# A nanobody at a helical surface of ribosomal protein eS17

A helical glutamate, which the starting nanobody surrounds with hydrogen bonds, is the most distinctive residue of this site on archaeal small ribosomal subunit protein eS17. All structures and binding outcomes here are model predictions, not experimental measurements.

Target sequence: MGRVKPKYIKSLARRLLETYPDKFTDSFEENKKAVAQLADIPSKTVRNKVAGYITRLVKRLKTQEKTESAA

Starting nanobody: QVQLQESGGGLVQPGGSLRLSCAASGRTSSTYPMGWFRQAPGKGREFVASIGRFGITTDYTDSVKGRFTISRDNAKNTMYLQMNNLKPEDTATYYCARSTTLRISRNEEDYDHWGQGTQVTVSS

Co-folded model of the target and the binder:
């Protein structure tokens, strides 16, 4: 049984977020739908993992934006 | 404030190679799209290359495609421009810049932080 490597999930997530920065939020449920609409990924498990990583990236970036704005 | 410092410029013969670096420092190390621009004497500043916030999407002006490669290492807060097969028309001061937007852009006005520039001279 082949397993999707974590590096592949992270790479897809970064590509999607970089390509469609306006389509993703800090909501996992919204991001699952966006991944399904924007990417041709047949596996639900892979889509969910990608959406999860996108959600973490968005939350991290929002924290960085708050720190920079507070300056 | 973000501070940008270019390095790696110099004098090379036609057909030669150089690698430019752009180190970002200051209070922010946020991942934003970045770009390289260049300005030859007596000309306006022109777009060379841009790279997305994670280093995946890239764009190049037509005259450098296939010869220049933009990349970045976010752990080091550094962007690079590998310049191969250099030509006399590549002679310019090269500037790195950080975008105000989340998408890559060719438009100078979409960049709000600029380095001081590094000179690249290609002559026989």
């Amino acid at each position: 049984m082949g397993r999707v490597k974590p590096k592949y999930i992270k790479s897809l997530a970064r590509r999607l977020l970089e390509t469609y920065p306006d389509k993703f939020t800090d909501s996992f449920e919204e991001n699952k739908k966006a991944v399904a609409q924007l990417a041709d990924i047949p596996s639900k498990t892979v889509r969910n993992k990608v959406a999860g990583y996108i959600t973490r990236l968005v939350k991290r970036l929002k924290t960085q934006e708050k720190t920079e704005s507070a300056a | 404030q973000v501070q940008l410092q270019e390095s790696g410029g110099g004098l090379v013969q036609p057909g030669g190679s150089l690698r430019l670096s752009c180190a970002a420092s200051g209070r922010t190390s946020s991942t934003y799209p970045m770009g390289w621009f260049r300005q030859a004497p007596g000309k306006g500043r022109e777009f060379v290359a841009s790279i997305g916030r994670f280093g995946i999407t890239t764009d190049y002006t037509d005259s450098v495609k296939g010869r220049f490669t933009i990349s970045r290492d976010n752990a080091k807060n550094t962007m690079y421009l590998q310049m191969n097969n250099l030509k006399p028309e590549d002679t310019a001061t090269y500037y790195c810049a950080r975008s105000t937007t989340l998408r890559i852009s060719r438009n100078e006005e979409d960049y709000d932080h600029w380095g001081q520039g590094t000179q690249v001279t290609v002559s026989s």

Numbering is sequential along each chain, without an antibody numbering scheme. The glutamate is target Glu18, held by binder residues 54 to 57 in CDR2. CDR1 reaches target Glu68, while CDR3 meets target Pro21 and Asp22. Each round mutates the binder and compares the result with the baseline, the best design so far.

## 1. Y32W/F54D

Binder Tyr32 in CDR1 grazes target Glu65, while Phe54 packs against target Arg14, Leu17 and Glu18. Per the model, Y32W/F54D probably impairs recognition of the target. No reliable pose emerges. Aspartate may suit a greasy patch beside a glutamate poorly, though tryptophan could also be responsible.

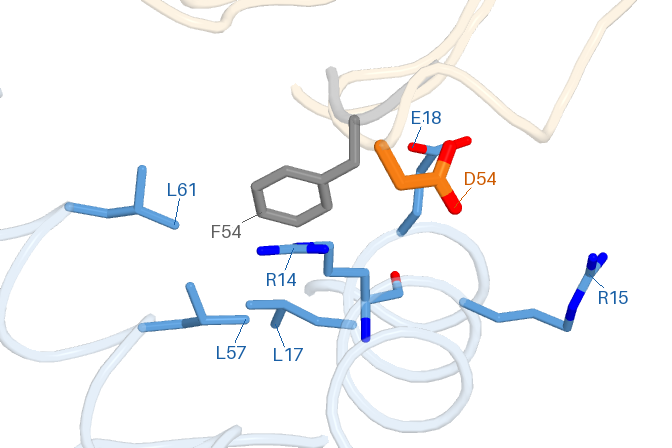
F54D overlaid on the earlier pose near target Arg14, Leu17 and Glu18, with the old side chain gray, the new orange and target residues blue. Throughout, dashed lines are the polar contacts of just the one model drawn; the text goes by what most predictions agree on, which may be fewer bonds.

## 2. T31P/R53I

Binder Thr31 in CDR1 brushes target Leu61 and Gln64, and Arg53 in CDR2 rests on Leu61. Introduced into the baseline, T31P/R53I produces a predicted gain in binding, and both mutations are kept. Pro31 skims Leu61, the Ile53 backbone hydrogen-bonds to Glu18, and binder Arg98 gains a salt bridge with target Glu68. The pair may seat the loops better.

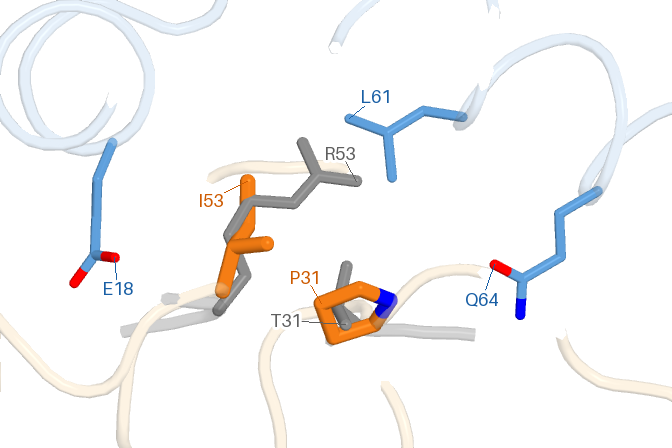
T31P/R53I with target Glu18, Leu61 and Gln64.

## 3. I56P/L102S

Binder Ile56 packs against target Arg14, Arg15 and Glu18, with a backbone hydrogen bond to Glu18; Leu102 in CDR3 contacts target Leu61. Predicted binding after I56P/L102S moves sharply downward. The pose becomes uncertain. Proline lacks an amide hydrogen to donate and serine offers little nonpolar surface, so either could contribute.

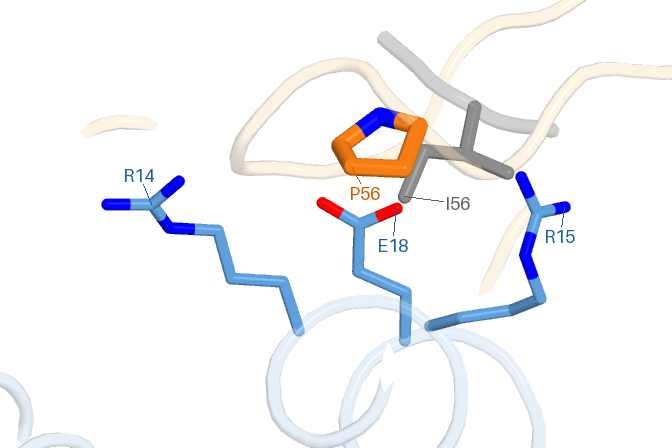
I56P with target Arg14, Arg15 and Glu18.

## 4. I53N/G55R

Binder Ile53 hydrogen-bonds to target Glu18 through its backbone, and Gly55 lightly touches the same residue. Per the model, I53N/G55R probably weakens recognition. Without a dependable pose, one can only suggest that arginine crowds the turn or that asparagine unsettles it.

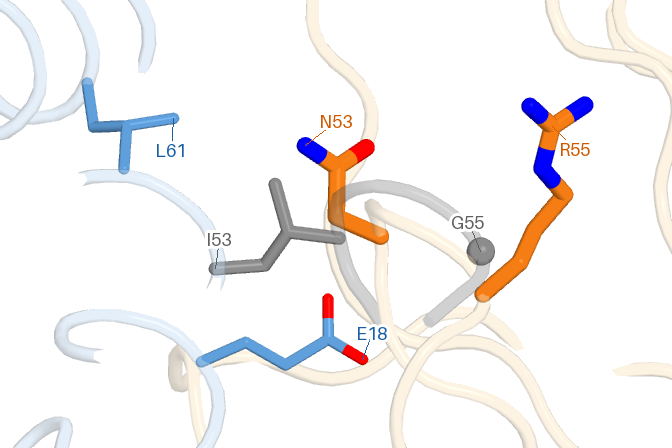
I53N/G55R with target Glu18 and Leu61.

## 5. F54R/G55D

Binder Phe54 now lies against target Arg14, Glu18 and Leu57, and Gly55 borders Glu18. In the baseline, F54R/G55D produces a large predicted loss in binding. The model cannot place the binder with confidence. Losing the ring and adding an acid beside Glu18 are both plausible causes.

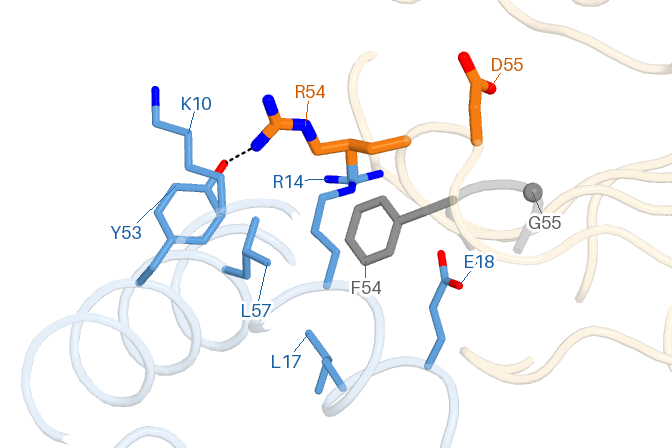
F54R/G55D with target Arg14, Leu17, Glu18 and Leu57.

## 6. Y32G/G52H

Binder Tyr32 packs against target Gln64, while Gly52 in CDR2 grazes target Glu18. After Y32G/G52H, modelled binding moves downward. No trustworthy pose remains, perhaps because one mutation removes packing or the other adds bulk where space is scarce.

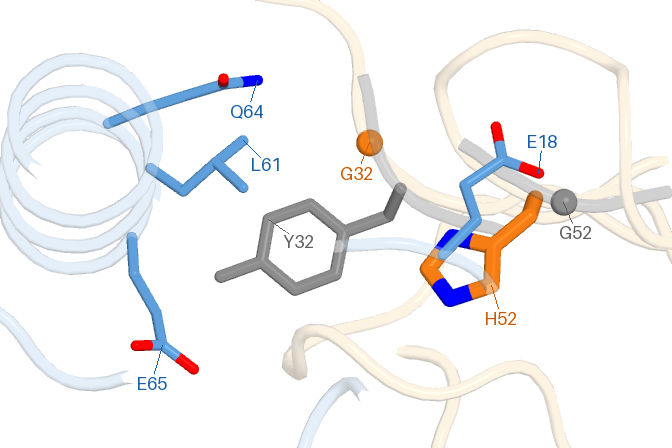
Y32G/G52H with target Glu18, Gln64 and Glu65.

## 7. I56W/L102T

Binder Ile56 covers target Arg14, Arg15 and Glu18, and Leu102 meets target Leu61. Per the model, I56W/L102T probably impairs recognition. The binder's placement is unresolved. Tryptophan may be too large here, or threonine too short and polar.

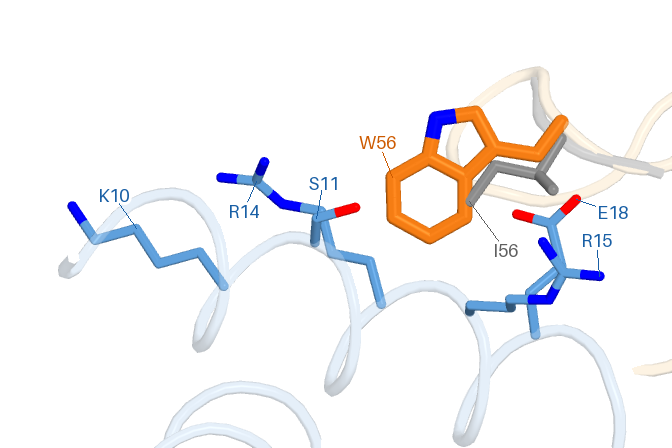
I56W overlaid on the earlier pose near target Arg14, Arg15 and Glu18.

## 8. T28I

Binder Thr28 in CDR1 makes only glancing contact with target Gln64 and Glu68. Introduced into the baseline, T28I produces essentially no net change in predicted binding and is not retained. Ile28 finds no lasting partner, suggesting that this side chain contributes little.

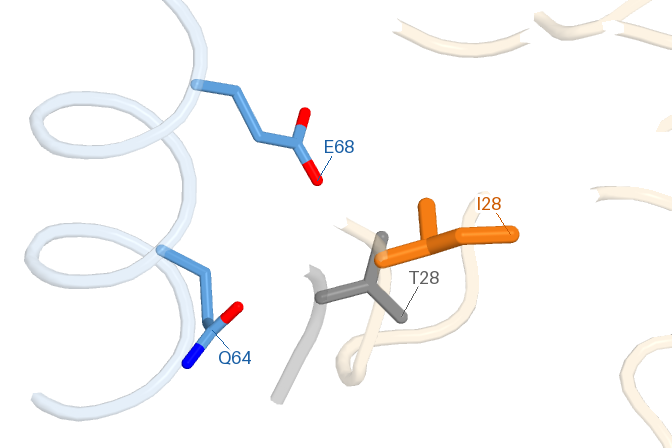
T28I with target Gln64 and Glu68.

## 9. Y32E/R103S

Binder Tyr32 rests on target Gln64; Arg103 in CDR3 packs against target Pro21 and forms a salt bridge with Asp22. Predicted binding after Y32E/R103S moves downward. There is no convincing pose. Both mutations make the binder more negative opposite acidic target residues, which may explain the decline.

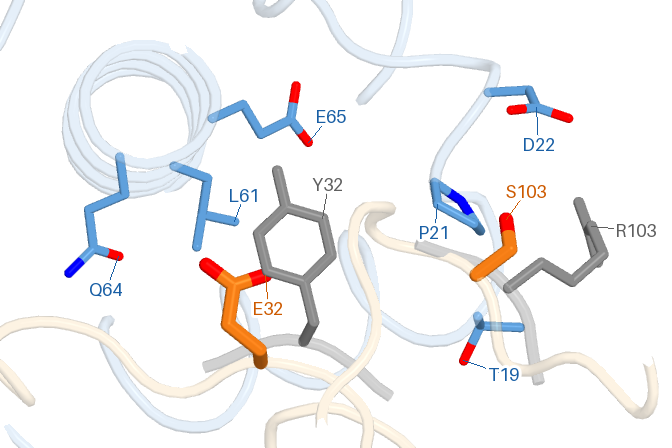
Y32E/R103S with target Pro21, Asp22, Gln64 and Glu65.

## 10. F54K/G55N

Binder Phe54 contacts target Arg14, Glu18 and Leu57, with Gly55 just reaching Glu18. Per the model, F54K/G55N probably impairs recognition severely. The pose is again unreliable. Acidic and basic replacements of Phe54 have both accompanied losses, suggesting that its nonpolar ring matters, although it is never mutated alone.

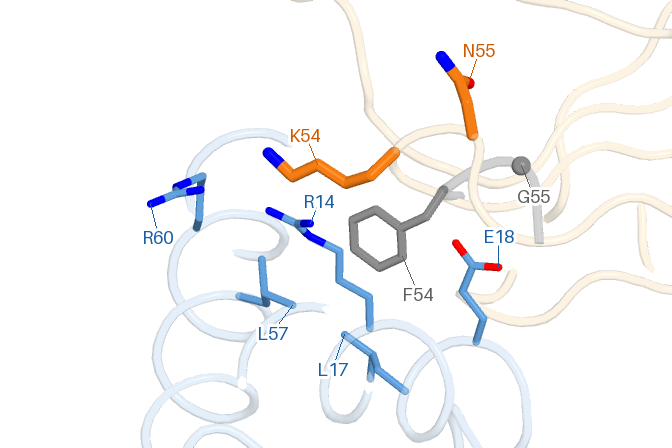
F54K/G55N with target Arg14, Leu17, Glu18 and Leu57.

## 11. R103F

Binder Arg103 lies against target Pro21 and pairs with Asp22. In the baseline, R103F produces a predicted loss in binding. No clear pose results. Phenylalanine could pack against proline but cannot form a salt bridge, so the charge probably matters.

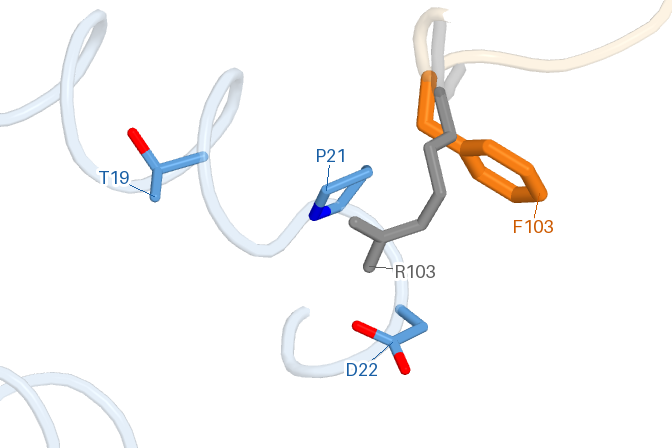
R103F with target Thr19, Pro21 and Asp22.

## 12. G52Y

Binder Gly52 sits at the fringe of target Glu18. Modelled binding after G52Y moves steeply downward. The model settles on no firm pose. Together with the histidine variant, this suggests that a ring here obstructs the loop around Glu18.

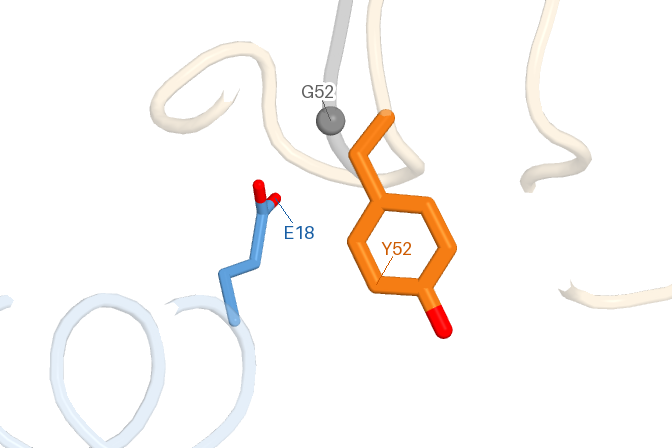
G52Y with target Glu18.

## 13. S29V/I56L

Binder Ser29 in CDR1 brushes target Gln64, while Ile56 lies across target Arg14, Arg15 and Glu18. Per the model, S29V/I56L probably enhances recognition, and it becomes the baseline. Leu56 preserves the isoleucine's contacts and Val29 grazes target Glu68. Binder Ser30 gains hydrogen bonds with target Glu65 and Glu68, so the benefit may come from a better-seated CDR1, though neither mutation is isolated.

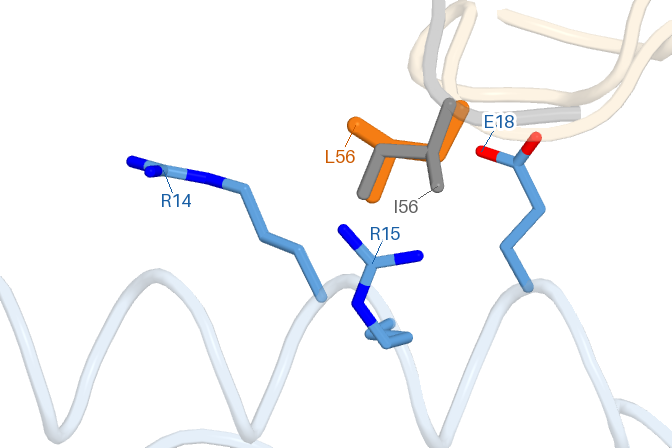
I56L with target Arg14, Arg15 and Glu18.

## 14. Y32K

Binder Tyr32 now hydrogen-bonds to target Glu65. Introduced into the baseline, Y32K produces a predicted gain in binding and is carried forward. Lys32 forms a salt bridge with Glu65. This charge pairing apparently outweighs the loss of hydrogen bonds from binder Ser30 to Glu65 and from Ile53 to Glu18.

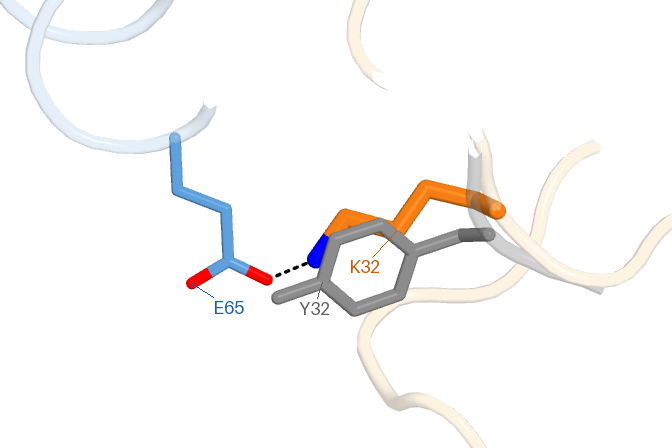
Y32K with target Glu65.

## 15. T28V/I104R

Binder Thr28 now packs against target Thr67, whereas Ile104 in CDR3 has no persistent contact. Predicted binding after T28V/I104R moves upward, and both mutations join the baseline. Val28 only skims target Glu68, and Arg104 finds no steady partner. The effect may be indirect: binder Val29 gains packing against target Gln64 and Thr67 and a backbone hydrogen bond to Glu68, although binder Val2 and Ser30 each lose a Glu68 contact.

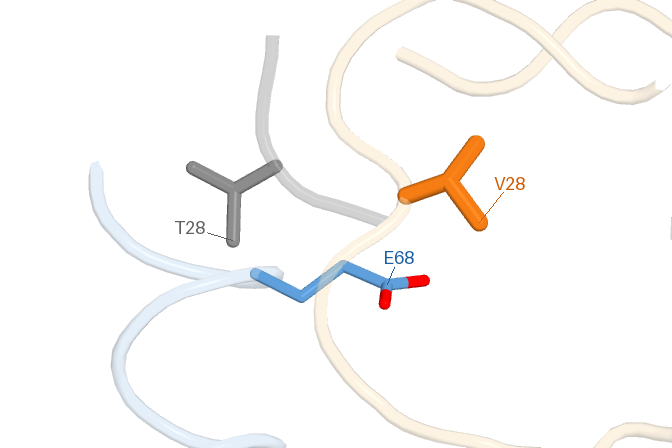
T28V with target Glu68, the earlier binder overlaid on the new pose.

## 16. V28R/L56W

Binder Val28 grazes target Glu68; Leu56 packs against target Arg14 and Arg15, with backbone hydrogen bonds to Arg15 and Glu18. Per the model, V28R/L56W probably impairs recognition greatly. Arg28 reaches target Thr67, but binder Val29 loses its new contacts. Trp56 still packs against the helix yet lacks the Arg15 hydrogen bond. Either bulky residue could be disturbing the fit.

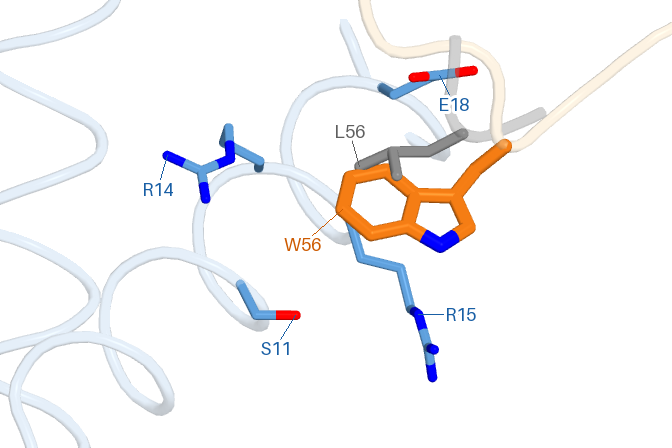
L56W with target Arg14, Arg15 and Glu18.

## 17. T101G/D110E

Binder Thr101 and Asp110, both in CDR3, have no steady contact with the target. In the baseline, T101G/D110E produces no appreciable change in predicted binding and is set aside. Binder Arg103 gains packing against target Pro21, but both new residues stay off the interface, which probably explains the tolerance.

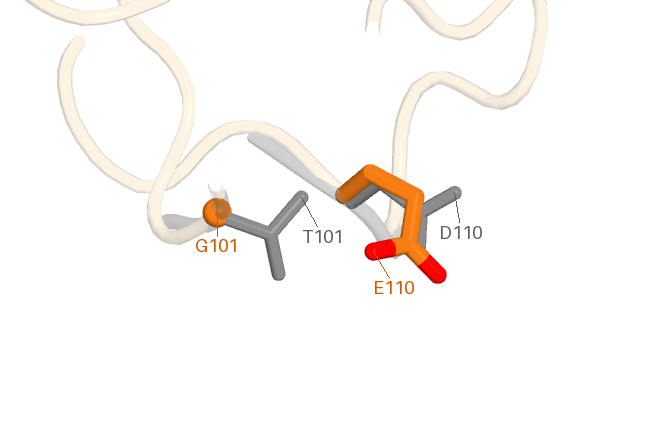
T101G/D110E, with no target residue close enough to draw.

## 18. P31N/K32N

Binder Pro31 now packs against target Leu61, and Lys32 pairs with target Glu65. Modelled binding after P31N/K32N moves far downward. Asn31 scarcely reaches Leu61, Asn32 has no stable partner, and the pose shifts, costing binder Val29 its contacts. Losing nonpolar packing and a salt bridge together probably loosens CDR1.

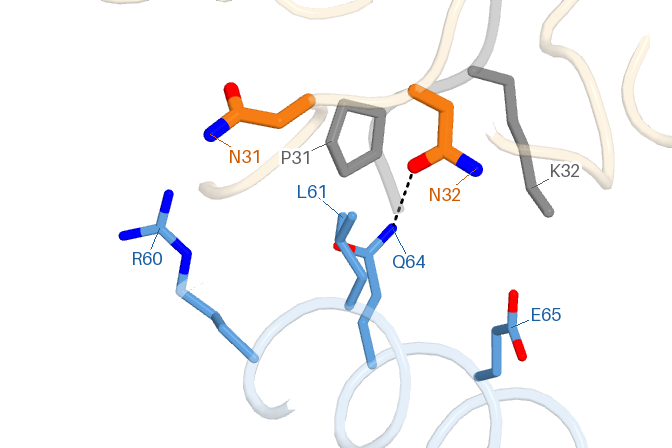
P31N/K32N with target Leu61, Gln64 and Glu65.

## 19. R98Y/R103S

In CDR3, binder Arg98 and Arg103 form salt bridges with target Glu68 and Asp22, respectively. Per the model, R98Y/R103S probably impairs recognition severely. Tyr98 makes no lasting contact, Ser103 merely brushes target Pro21 and Asp22, and binder Val29 and Ser30 lose backbone hydrogen bonds to Glu68. The two charge pairs probably help secure the binder across the site.

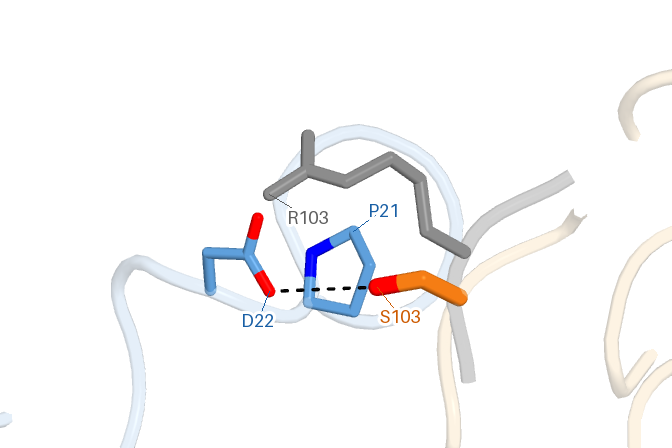
R103S with target Pro21 and Asp22.

## What the predictions favor

The best design comes from round 15 and carries T28V/S29V/T31P/Y32K/R53I/I56L/I104R. Its predicted binding is far better than that of the start, and its interface is modelled with confidence.

Final nanobody: QVQLQESGGGLVQPGGSLRLSCAASGRVVSPKPMGWFRQAPGKGREFVASIGIFGLTTDYTDSVKGRFTISRDNAKNTMYLQMNNLKPEDTATYYCARSTTLRRSRNEEDYDHWGQGTQVTVSS

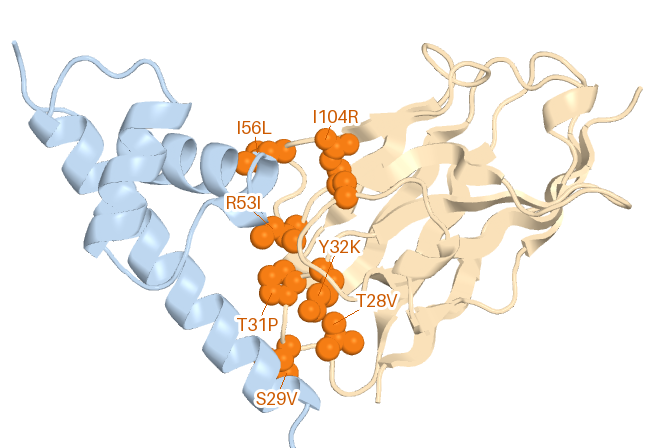
The final complex, with the target pale blue, the binder pale orange and side chains that differ from the start as orange spheres.

The predictions favor a CDR2 that holds target Glu18 through the backbone of binder residues 54 to 57 and the Thr57 side chain. That loop appears to need glycine at 52 and probably 55, a nonpolar ring at 54 against target Arg14, Leu17 and Leu57, and a medium aliphatic residue at 56.

They also favor positive side chains opposite the target's other acids: Lys32 for Glu65, Arg98 for Glu68 and Arg103 for Asp22. Single mutations support this at binder positions 32 and 103. Nonpolar packing completes the interface, with binder Pro31 and Ile53 on target Leu61, Leu102 on Pro21, and Val29 on Gln64 and Thr67, while the backbone at 29 and 30 hydrogen-bonds to Glu68.

The model disfavors bulk at binder position 52 and removal of the charge at 103. On the weaker evidence of paired mutations, it also disfavors charged residues at 54, side chains at 55, proline or tryptophan at 56, small polar residues at 102, and loss of the charge at 32 or 98.